# Side-chain replacements in a minibinder against a HicB family antitoxin

A helical leucine, with acidic neighbours on either side, stands out in this site on the type II toxin-antitoxin system HicB family antitoxin from a Tissierellia bacterium. All structures and binding effects described here were predicted, not measured.

Target sequence: MKNRYIYPAIIKIVDEIYDVSFPDLNNCFTFGENLEDALDSANDVLSLCLYDMEKDDKNIPDASMLQDLNLDEDESVAWINVWMVPVRDKMENRSIKKTVTIPKWINDIGVENNLNFSQILQAAIKEKFDINTRN

Starting minibinder, 82 residues: DDDDDDDSEEAQLYFRLVSELVLDEDNLGEAFELLLEYGEENGKKAAYRIAKRGWRDFFDQGDVDIAVRANELEGEVKEALQ

A model of the two together, with the target as the first chain:
């Protein structure tokens, strides 16, 4: 697993939209409204695709060399650099949001006593399914 | 295409609403269906922008599986509107 990846992105302008695709990666594409947006979006989608492949323990293909690319006349290449360390750190420290509705009087009790609603919810789920007896 | 009738104030309002709404996991598919219905011929760039914003926001929030699904839908919207 590498910390830095560089892949060629193929950029093509269609109807004033900058199409971006990565020939070495399946289903890794996006677009931009202009070149700067396209390059920023290419970086983001490459980060997404690489993280998804790492998460699933997939084999990450080697990047093509420039001489191995078959570019049409209306295509350009940009070399997109991604640093995966902050991407992984963000994902490993995330929490999933859940929106719930509770009666005001129950909310007021929790707030007044400085309760951690997230921890209470987690504990209740674990107790309902007897998970804590298995830790 | 001489019948390009979706550039009304209503279509513009629709794109504003969807851009604020698209970021919900529970309505992701429904939002993209609306992009397909109102995006053709009248606002392809706006539809593409809304779809891209969707997967970027999910990714920034750490919801990788949903971000991947939203990015796949971005491609479907682009194909449908070409």
């Amino acid at each position: 697993m590498k910390n830095r990846y560089i892949y060629p992105a193929i950029i093509k302008i269609v109807d004033e939209i900058y199409d971006v695709s990565f020939p070495d990666l399946n289903n890794c594409f996006t677009f931009g409204e202009n070149l700067e947006d396209a390059l920023d979006s290419a970086n983001d989608v490459l980060s997404l695709c690489l993280y998804d492949m790492e998460k699933d323990d997939k084999n990450i293909p080697d990047a093509s060399m420039l001489q191995d690319l078959n570019l049409d006349e209306d295509e350009s290449v940009a070399w997109i650099n991604v640093w995966m360390v902050p991407v992984r750190d963000k994902m490993e420290n995330r929490s999933i949001k859940k929106t719930v509705t509770i009666p005001k009087w129950i909310n007021d009790i929790g707030v007044e006593n400085n309760l951690n609603f997230s921890q209470i919810l987690q504990a209740a789920i674990k107790e309902k399914f007897d998970i804590n007896t298995r830790n | 295409d001489d019948d390009d009738d979706d550039d009304s104030e209503e279509a513009q309002l629709y794109f504003r609403l969807v851009s604020e709404l698209v970021l919900d996991e529970d309505n992701l598919g429904e939002a993209f269906e609306l992009l397909l219905e109102y995006g053709e011929e009248n606002g392809k760039k706006a539809a593409y922008r809304i779809a891209k914003r969707g997967w970027r926001d999910f990714f920034d929030q750490g919801d990788v599986d949903i971000a991947v699904r939203a990015n796949e839908l971005e491609g479907e919207v682009k194909e449908a509107l070409q």

That leucine, target Leu48, lay against binder Trp55, Phe59, Ala67 and Val68. The binder's third and fourth helices also reached the target strands bearing Ile17, Asp19 and Phe31. Every replacement was made in the binder, and each variant was built from and compared with the best design so far.

## 1. p.Gly62Tyr

The backbone of loop residue Gly62 hydrogen-bonded to target Arg94. With tyrosine there, the design was expected to be a much weaker binder. No reliable complex emerged, perhaps because the loop needed a backbone shape that glycine adopts most easily.

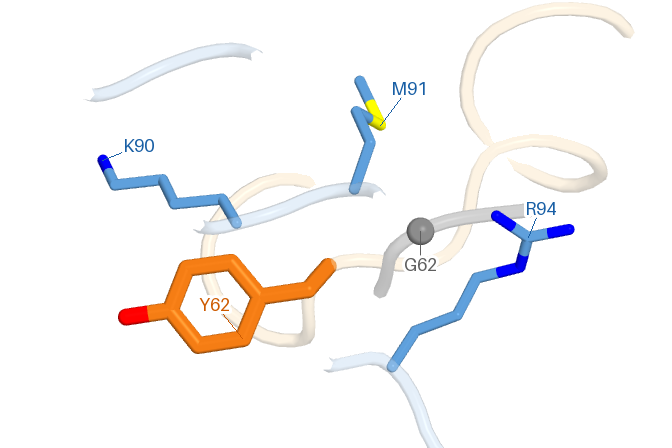
Replacement p.Gly62Tyr, with the old residue gray, the new one orange, and target Lys90, Met91 and Arg94 blue. Dashes in these pictures mark polar contacts in a single prediction; only those that persist from model to model count as bonds in the text.

## 2. p.Arg49Tyr

Arg49, in helix 3, formed a salt bridge with target Glu33. Its replacement was computed to be highly unfavorable. The binder could not be placed with confidence, and loss of the charge pair was a plausible cause.

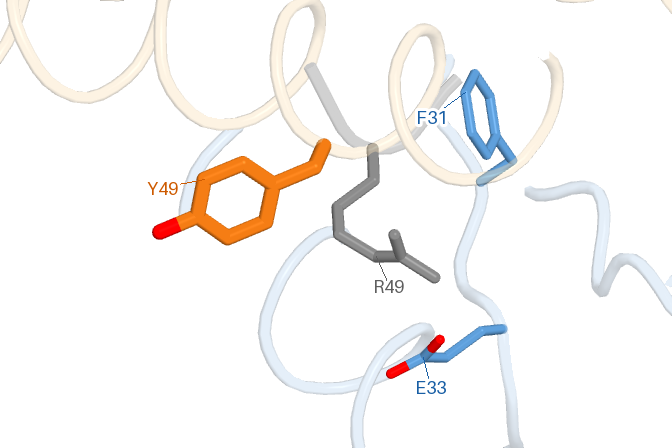
Replacement p.Arg49Tyr with target Phe31 and Glu33.

## 3. p.Ala67Tyr

Ala67, in helix 4, rested against target Leu48. Tyrosine was expected to hurt severely. The binding arrangement became uncertain, possibly because a ring could not fit where a methyl group had sat.

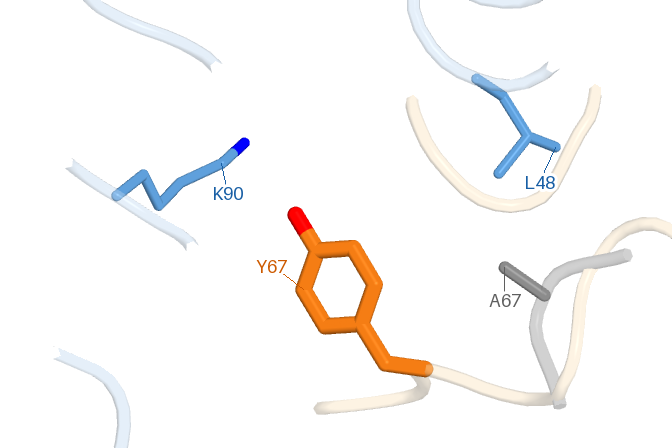
Replacement p.Ala67Tyr, overlaid on the earlier design's pose, with target Leu48 and Lys90.

## 4. p.Arg49Val + p.Asp63Glu

Arg49 paired with target Glu33, while loop residue Asp63 only grazed target Arg94. This variant was expected to be a far weaker binder. It gave no dependable model of the complex. Loss of the positive charge at position 49 was again a candidate, although the loop replacement could have contributed.

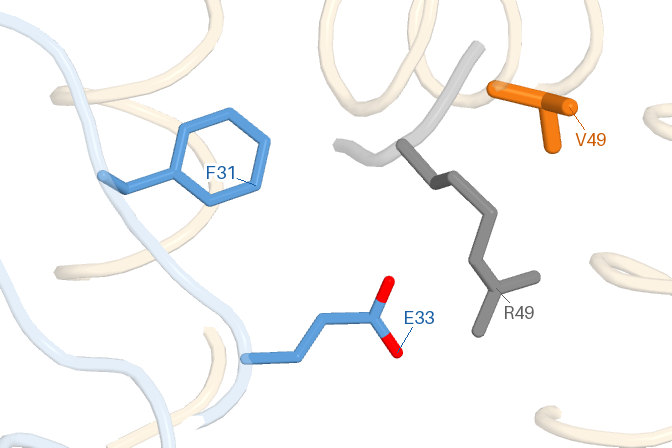
Replacement p.Arg49Val, overlaid on the earlier design's pose, with target Phe31 and Glu33.

## 5. p.Asn71Tyr

From helix 4, Asn71 hydrogen-bonded to the backbone of target Phe29. The change was computed to be unfavorable. Tyrosine bonded to the backbones of target Asn27 and Phe29 and also touched Val45 and Leu48, but binder Val64 lost contact with target Asp52 and Lys55. The ring may have gained its contacts by displacing the start of the helix.

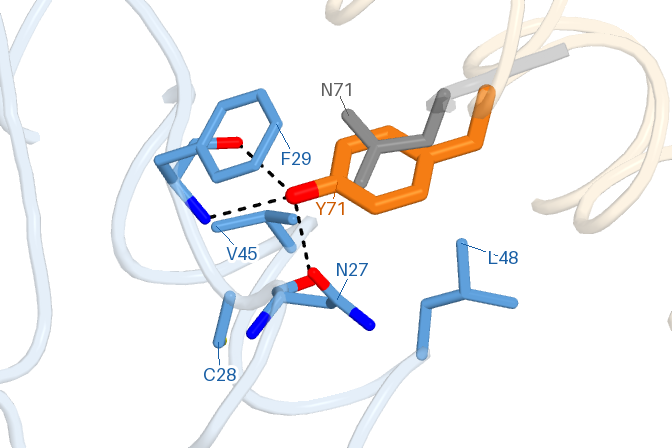
Replacement p.Asn71Tyr with target Asn27, Cys28, Phe29, Val45 and Leu48.

## 6. p.Lys78Arg

Lys78, late in helix 4, lay against target Asp19 in a salt bridge. Arginine was expected to help greatly, and this became the best design so far. Arg78 kept the bridge and added a hydrogen bond to the backbone of target Thr30, while binder Lys44 came to touch target Ile17. The broad guanidinium group probably suited this spot because it could engage a carboxylate and nearby backbone at once.

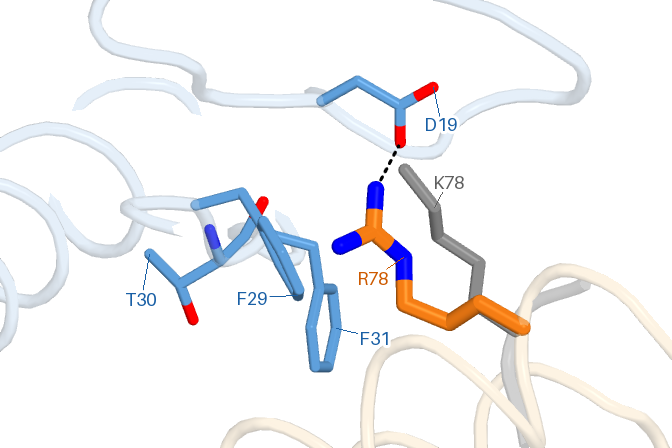
Replacement p.Lys78Arg with target Asp19, Phe29, Thr30 and Phe31.

## 7. p.Lys45Tyr + p.Arg56Val

In helix 3, Lys45 touched target Ile17 and Glu33, and Arg56 formed a salt bridge with target Asp44. Together the replacements were expected to hurt. Tyr45 met target Ile17 and Phe31 and hydrogen-bonded to Asp19, but Val56 found no lasting partner. Binder Lys44 and Tyr48 lost target Ile17, and Asn71 lost its backbone bond. These losses and the missing bridge may have outweighed the gains.

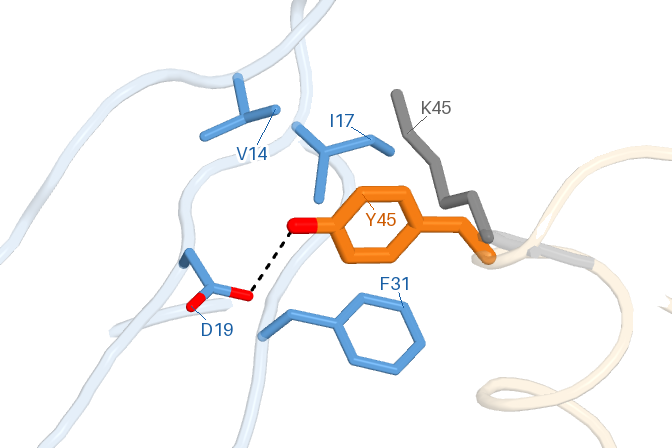
Replacement p.Lys45Tyr, with the old binder overlaid on the new pose, and target Val14, Ile17, Asp19 and Phe31.

## 8. p.Phe59Leu + p.Val68Asn

Phe59 in helix 3 covered target Ser47, Leu48 and Met91, and Val68 in helix 4 touched target Leu48 and Asp52. The pair was computed to be strongly unfavorable. Leu59 contacted target Asp44, Leu48 and Met91, while Asn68 stayed on Leu48 and hydrogen-bonded to Asp52. Binder Lys44, Lys52 and Arg78 lost contacts along the target strands. A smaller, more polar cover for target Leu48 was a likely cause, though neither replacement was tested alone.

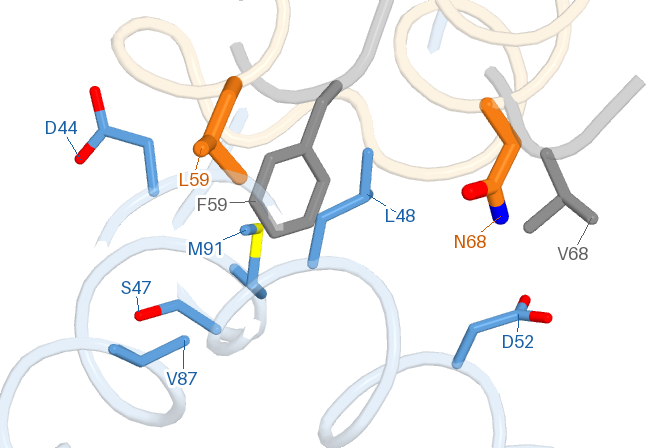
Replacements p.Phe59Leu + p.Val68Asn with target Asp44, Ser47, Leu48, Asp52, Val87 and Met91.

## 9. p.Ala67Trp + p.Val68Arg

Both original residues touched target Leu48, and Val68 also met target Asp52. A much weaker binder was expected. No trustworthy pose was found. As with tyrosine, bulk at position 67 may have crowded the interface, but the arginine could share the blame.

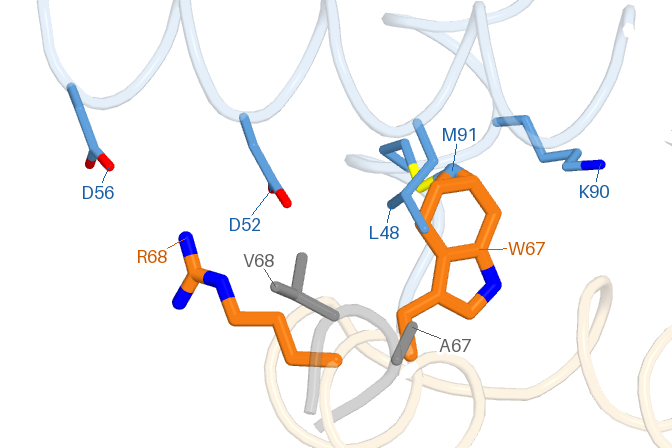
Replacements p.Ala67Trp + p.Val68Arg with target Leu48, Asp52, Asp56, Lys90 and Met91.

## 10. p.Arg16Asp + p.Val68Met

Arg16, in helix 1, had no consistent contact with the target, whereas Val68 sat against target Leu48 and Asp52. The variant was expected to be a stronger binder, and both replacements joined Arg78 in the best design so far.

Met68 kept valine's partners and also reached target Cys49, while Asp16 found none. Binder Lys45 traded its contact with target Glu33 for a salt bridge to Glu16. Arg78 lost its bond to target Thr30 and took over from binder Lys44 against target Ile17. The longer, flexible nonpolar chain of methionine plausibly filled the space better, but its effect was not separated from that of Asp16.

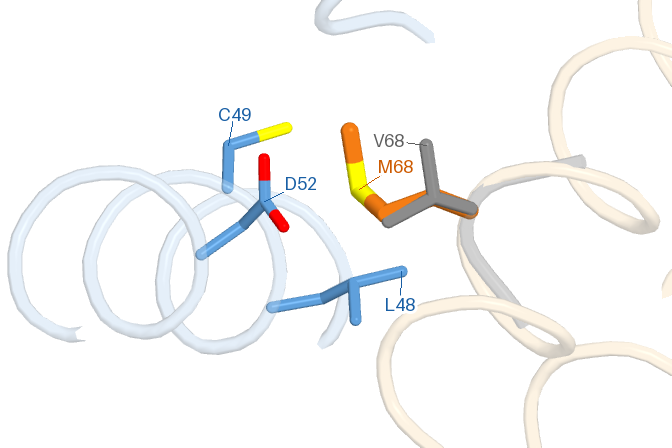
Replacement p.Val68Met with target Leu48, Cys49 and Asp52.

## 11. p.Glu9Pro + p.Tyr48Leu

Glu9, in helix 1, had no regular target partner, and Tyr48, in helix 3, spanned target Ile17 and Phe31. The combination was computed to be unfavorable. Pro9 stayed out of the interface, and the new leucine reached only Phe31. Binder Phe59 and Asp60 gained packing, but Val64 lost target Met91. Leucine's shorter reach or proline's effect on the helix could have been responsible.

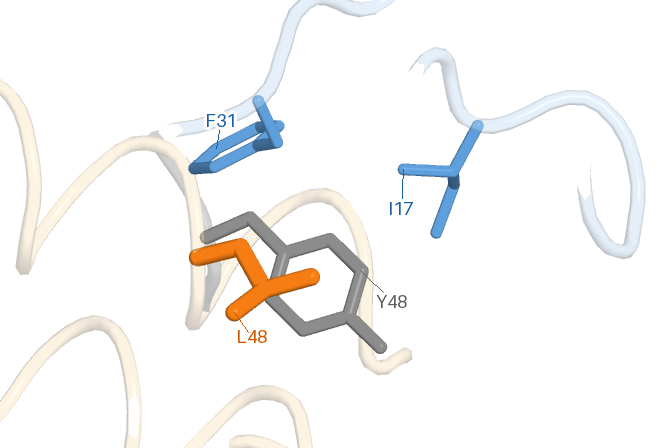
Replacement p.Tyr48Leu with target Ile17 and Phe31.

## 12. p.Tyr48Leu

Here the tyrosine lying across target Ile17 and Phe31 was replaced alone. This was expected to hurt. Leucine again kept only Phe31, and binder Val64 again lost target Met91. The proline was thus not needed for a setback, which suggested that the ring's reach across the strands mattered.

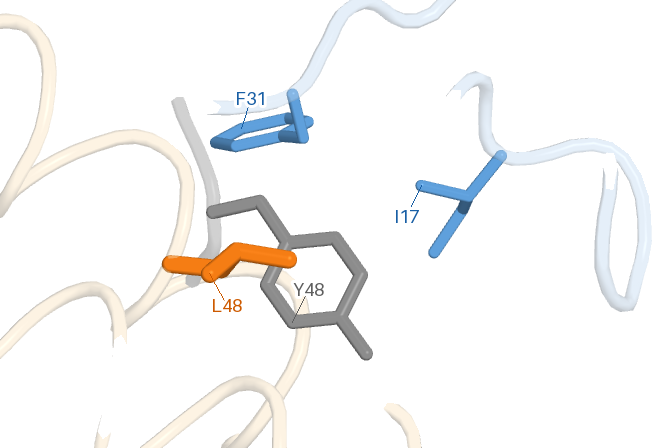
Replacement p.Tyr48Leu beside target Ile17 and Phe31.

## 13. p.Gln12Leu

Gln12, in helix 1, made no persistent contact with the target. The leucine variant was expected to be a weaker binder. Leu12 made none either, so the contacts did not explain the result.

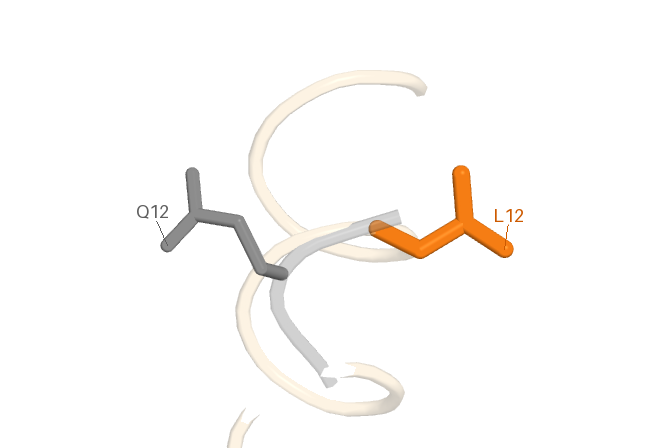
Replacement p.Gln12Leu, with the old binder overlaid on the new pose and no target residue near enough to draw.

## 14. p.Tyr48Leu + p.Glu74Gln

Tyr48 touched target Ile17 and Phe31, while Glu74 in helix 4 hydrogen-bonded to target Thr30 and lay against Phe31. Changing both was computed to be unfavorable. The leucine missed Ile17, and Gln74 touched Thr30 and Phe31 without the hydrogen bond. Binder Asn71 gained a backbone bond to target Asn27, but Phe59 and Val64 lost target Val87 and Met91, respectively. Removing the tyrosine may have been enough to account for the outcome.

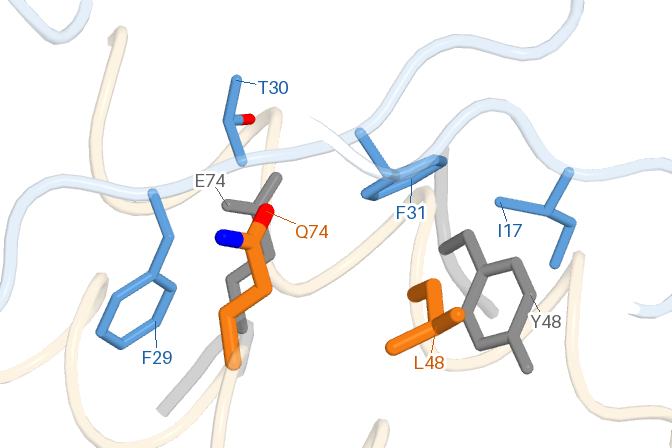
Replacements p.Tyr48Leu + p.Glu74Gln with target Ile17, Phe29, Thr30 and Phe31.

## 15. p.Tyr48Leu + p.Trp55Arg

Tyr48 bridged target Ile17 and Phe31, and Trp55, further along helix 3, lay over target Asp44, Val45 and Leu48. These replacements were expected to hurt badly. The leucine retained only Phe31. Arg55 still touched target Val45 and Leu48 and hydrogen-bonded to Thr30, but binder Lys44 and Lys45 lost their salt bridges to target Asp15 and Glu16. The penalty exceeded that of p.Tyr48Leu alone, suggesting that a charged chain was a poor substitute for the indole on this nonpolar patch.

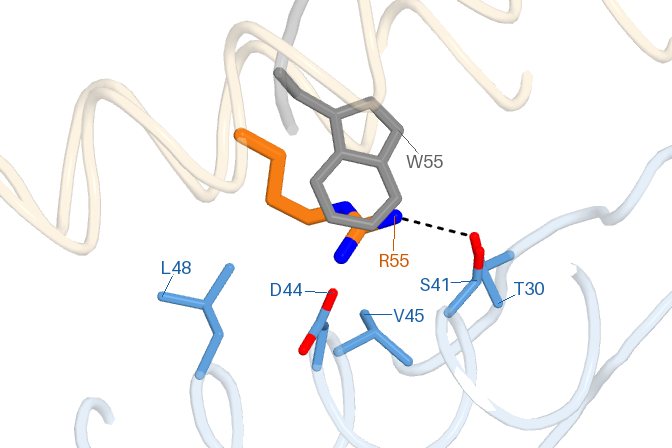
Replacement p.Trp55Arg, with the old binder overlaid on the new pose, and target Thr30, Ser41, Asp44, Val45 and Leu48.

## 16. p.Glu74Gln

Glu74 hydrogen-bonded to target Thr30 and touched Phe31. With the neutral amide in its place, a weaker binder was expected. Gln74 kept both interactions and added a bond to the backbone of target Phe29, while binder Asn71 gained one to target Asn27. However, binder Arg49, Phe59 and Arg78 lost packing against target Glu33, Val87 and Ile17, respectively. The local gains may have come at the cost of the wider fit.

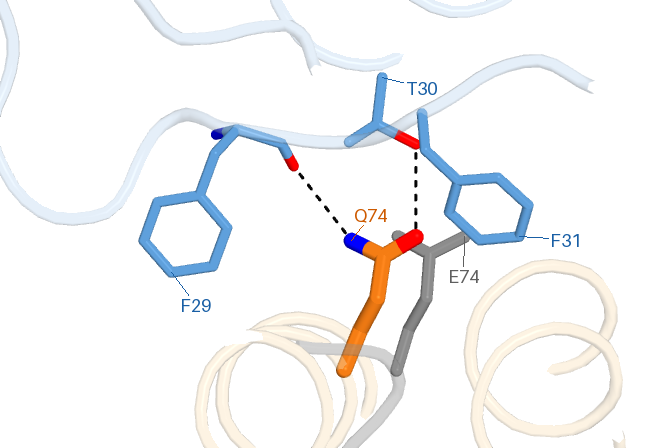
Replacement p.Glu74Gln with target Phe29, Thr30 and Phe31.

## The resulting design and what the predictions favored

The best design overall was variant 10, carrying p.Arg16Asp + p.Val68Met + p.Lys78Arg. It was expected to be a much stronger binder than the starting design, and its interface was predicted with confidence.

Final sequence: DDDDDDDSEEAQLYFDLVSELVLDEDNLGEAFELLLEYGEENGKKAAYRIAKRGWRDFFDQGDVDIAMRANELEGEVREALQ

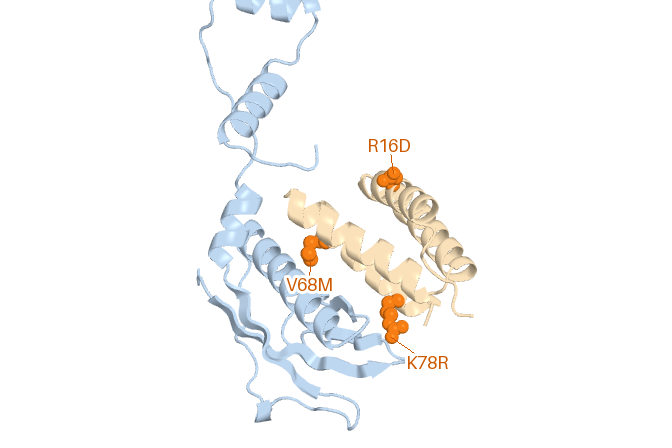
The whole final complex, with the target pale blue, the binder pale orange, and side chains that differ from the start as orange spheres.

Around target Leu48, the predictions favored a fitted nonpolar cover of aromatic Trp55 and Phe59, small Ala67 and flexible Met68, though positions 55, 59 and 68 were changed only in combinations. Along the target strands, they favored the ring of binder Tyr48 across Ile17 and Phe31, hydrogen bonds from binder Asn71 and Glu74, and especially arginine at position 78. In the final model, this arginine paired with target Asp19, bonded to the Val14 backbone and touched Ile17 and Phe31.

Positive side chains at binder positions 44, 45, 49, 52 and 56 matched target Asp15, Glu16, Glu33, Asp37 and Asp44, respectively. The predictions argued against bulk at positions 62, 67 and 71, against removing the charge at 49 or the ring at 48, and against adding local hydrogen bonds at the expense of packing elsewhere.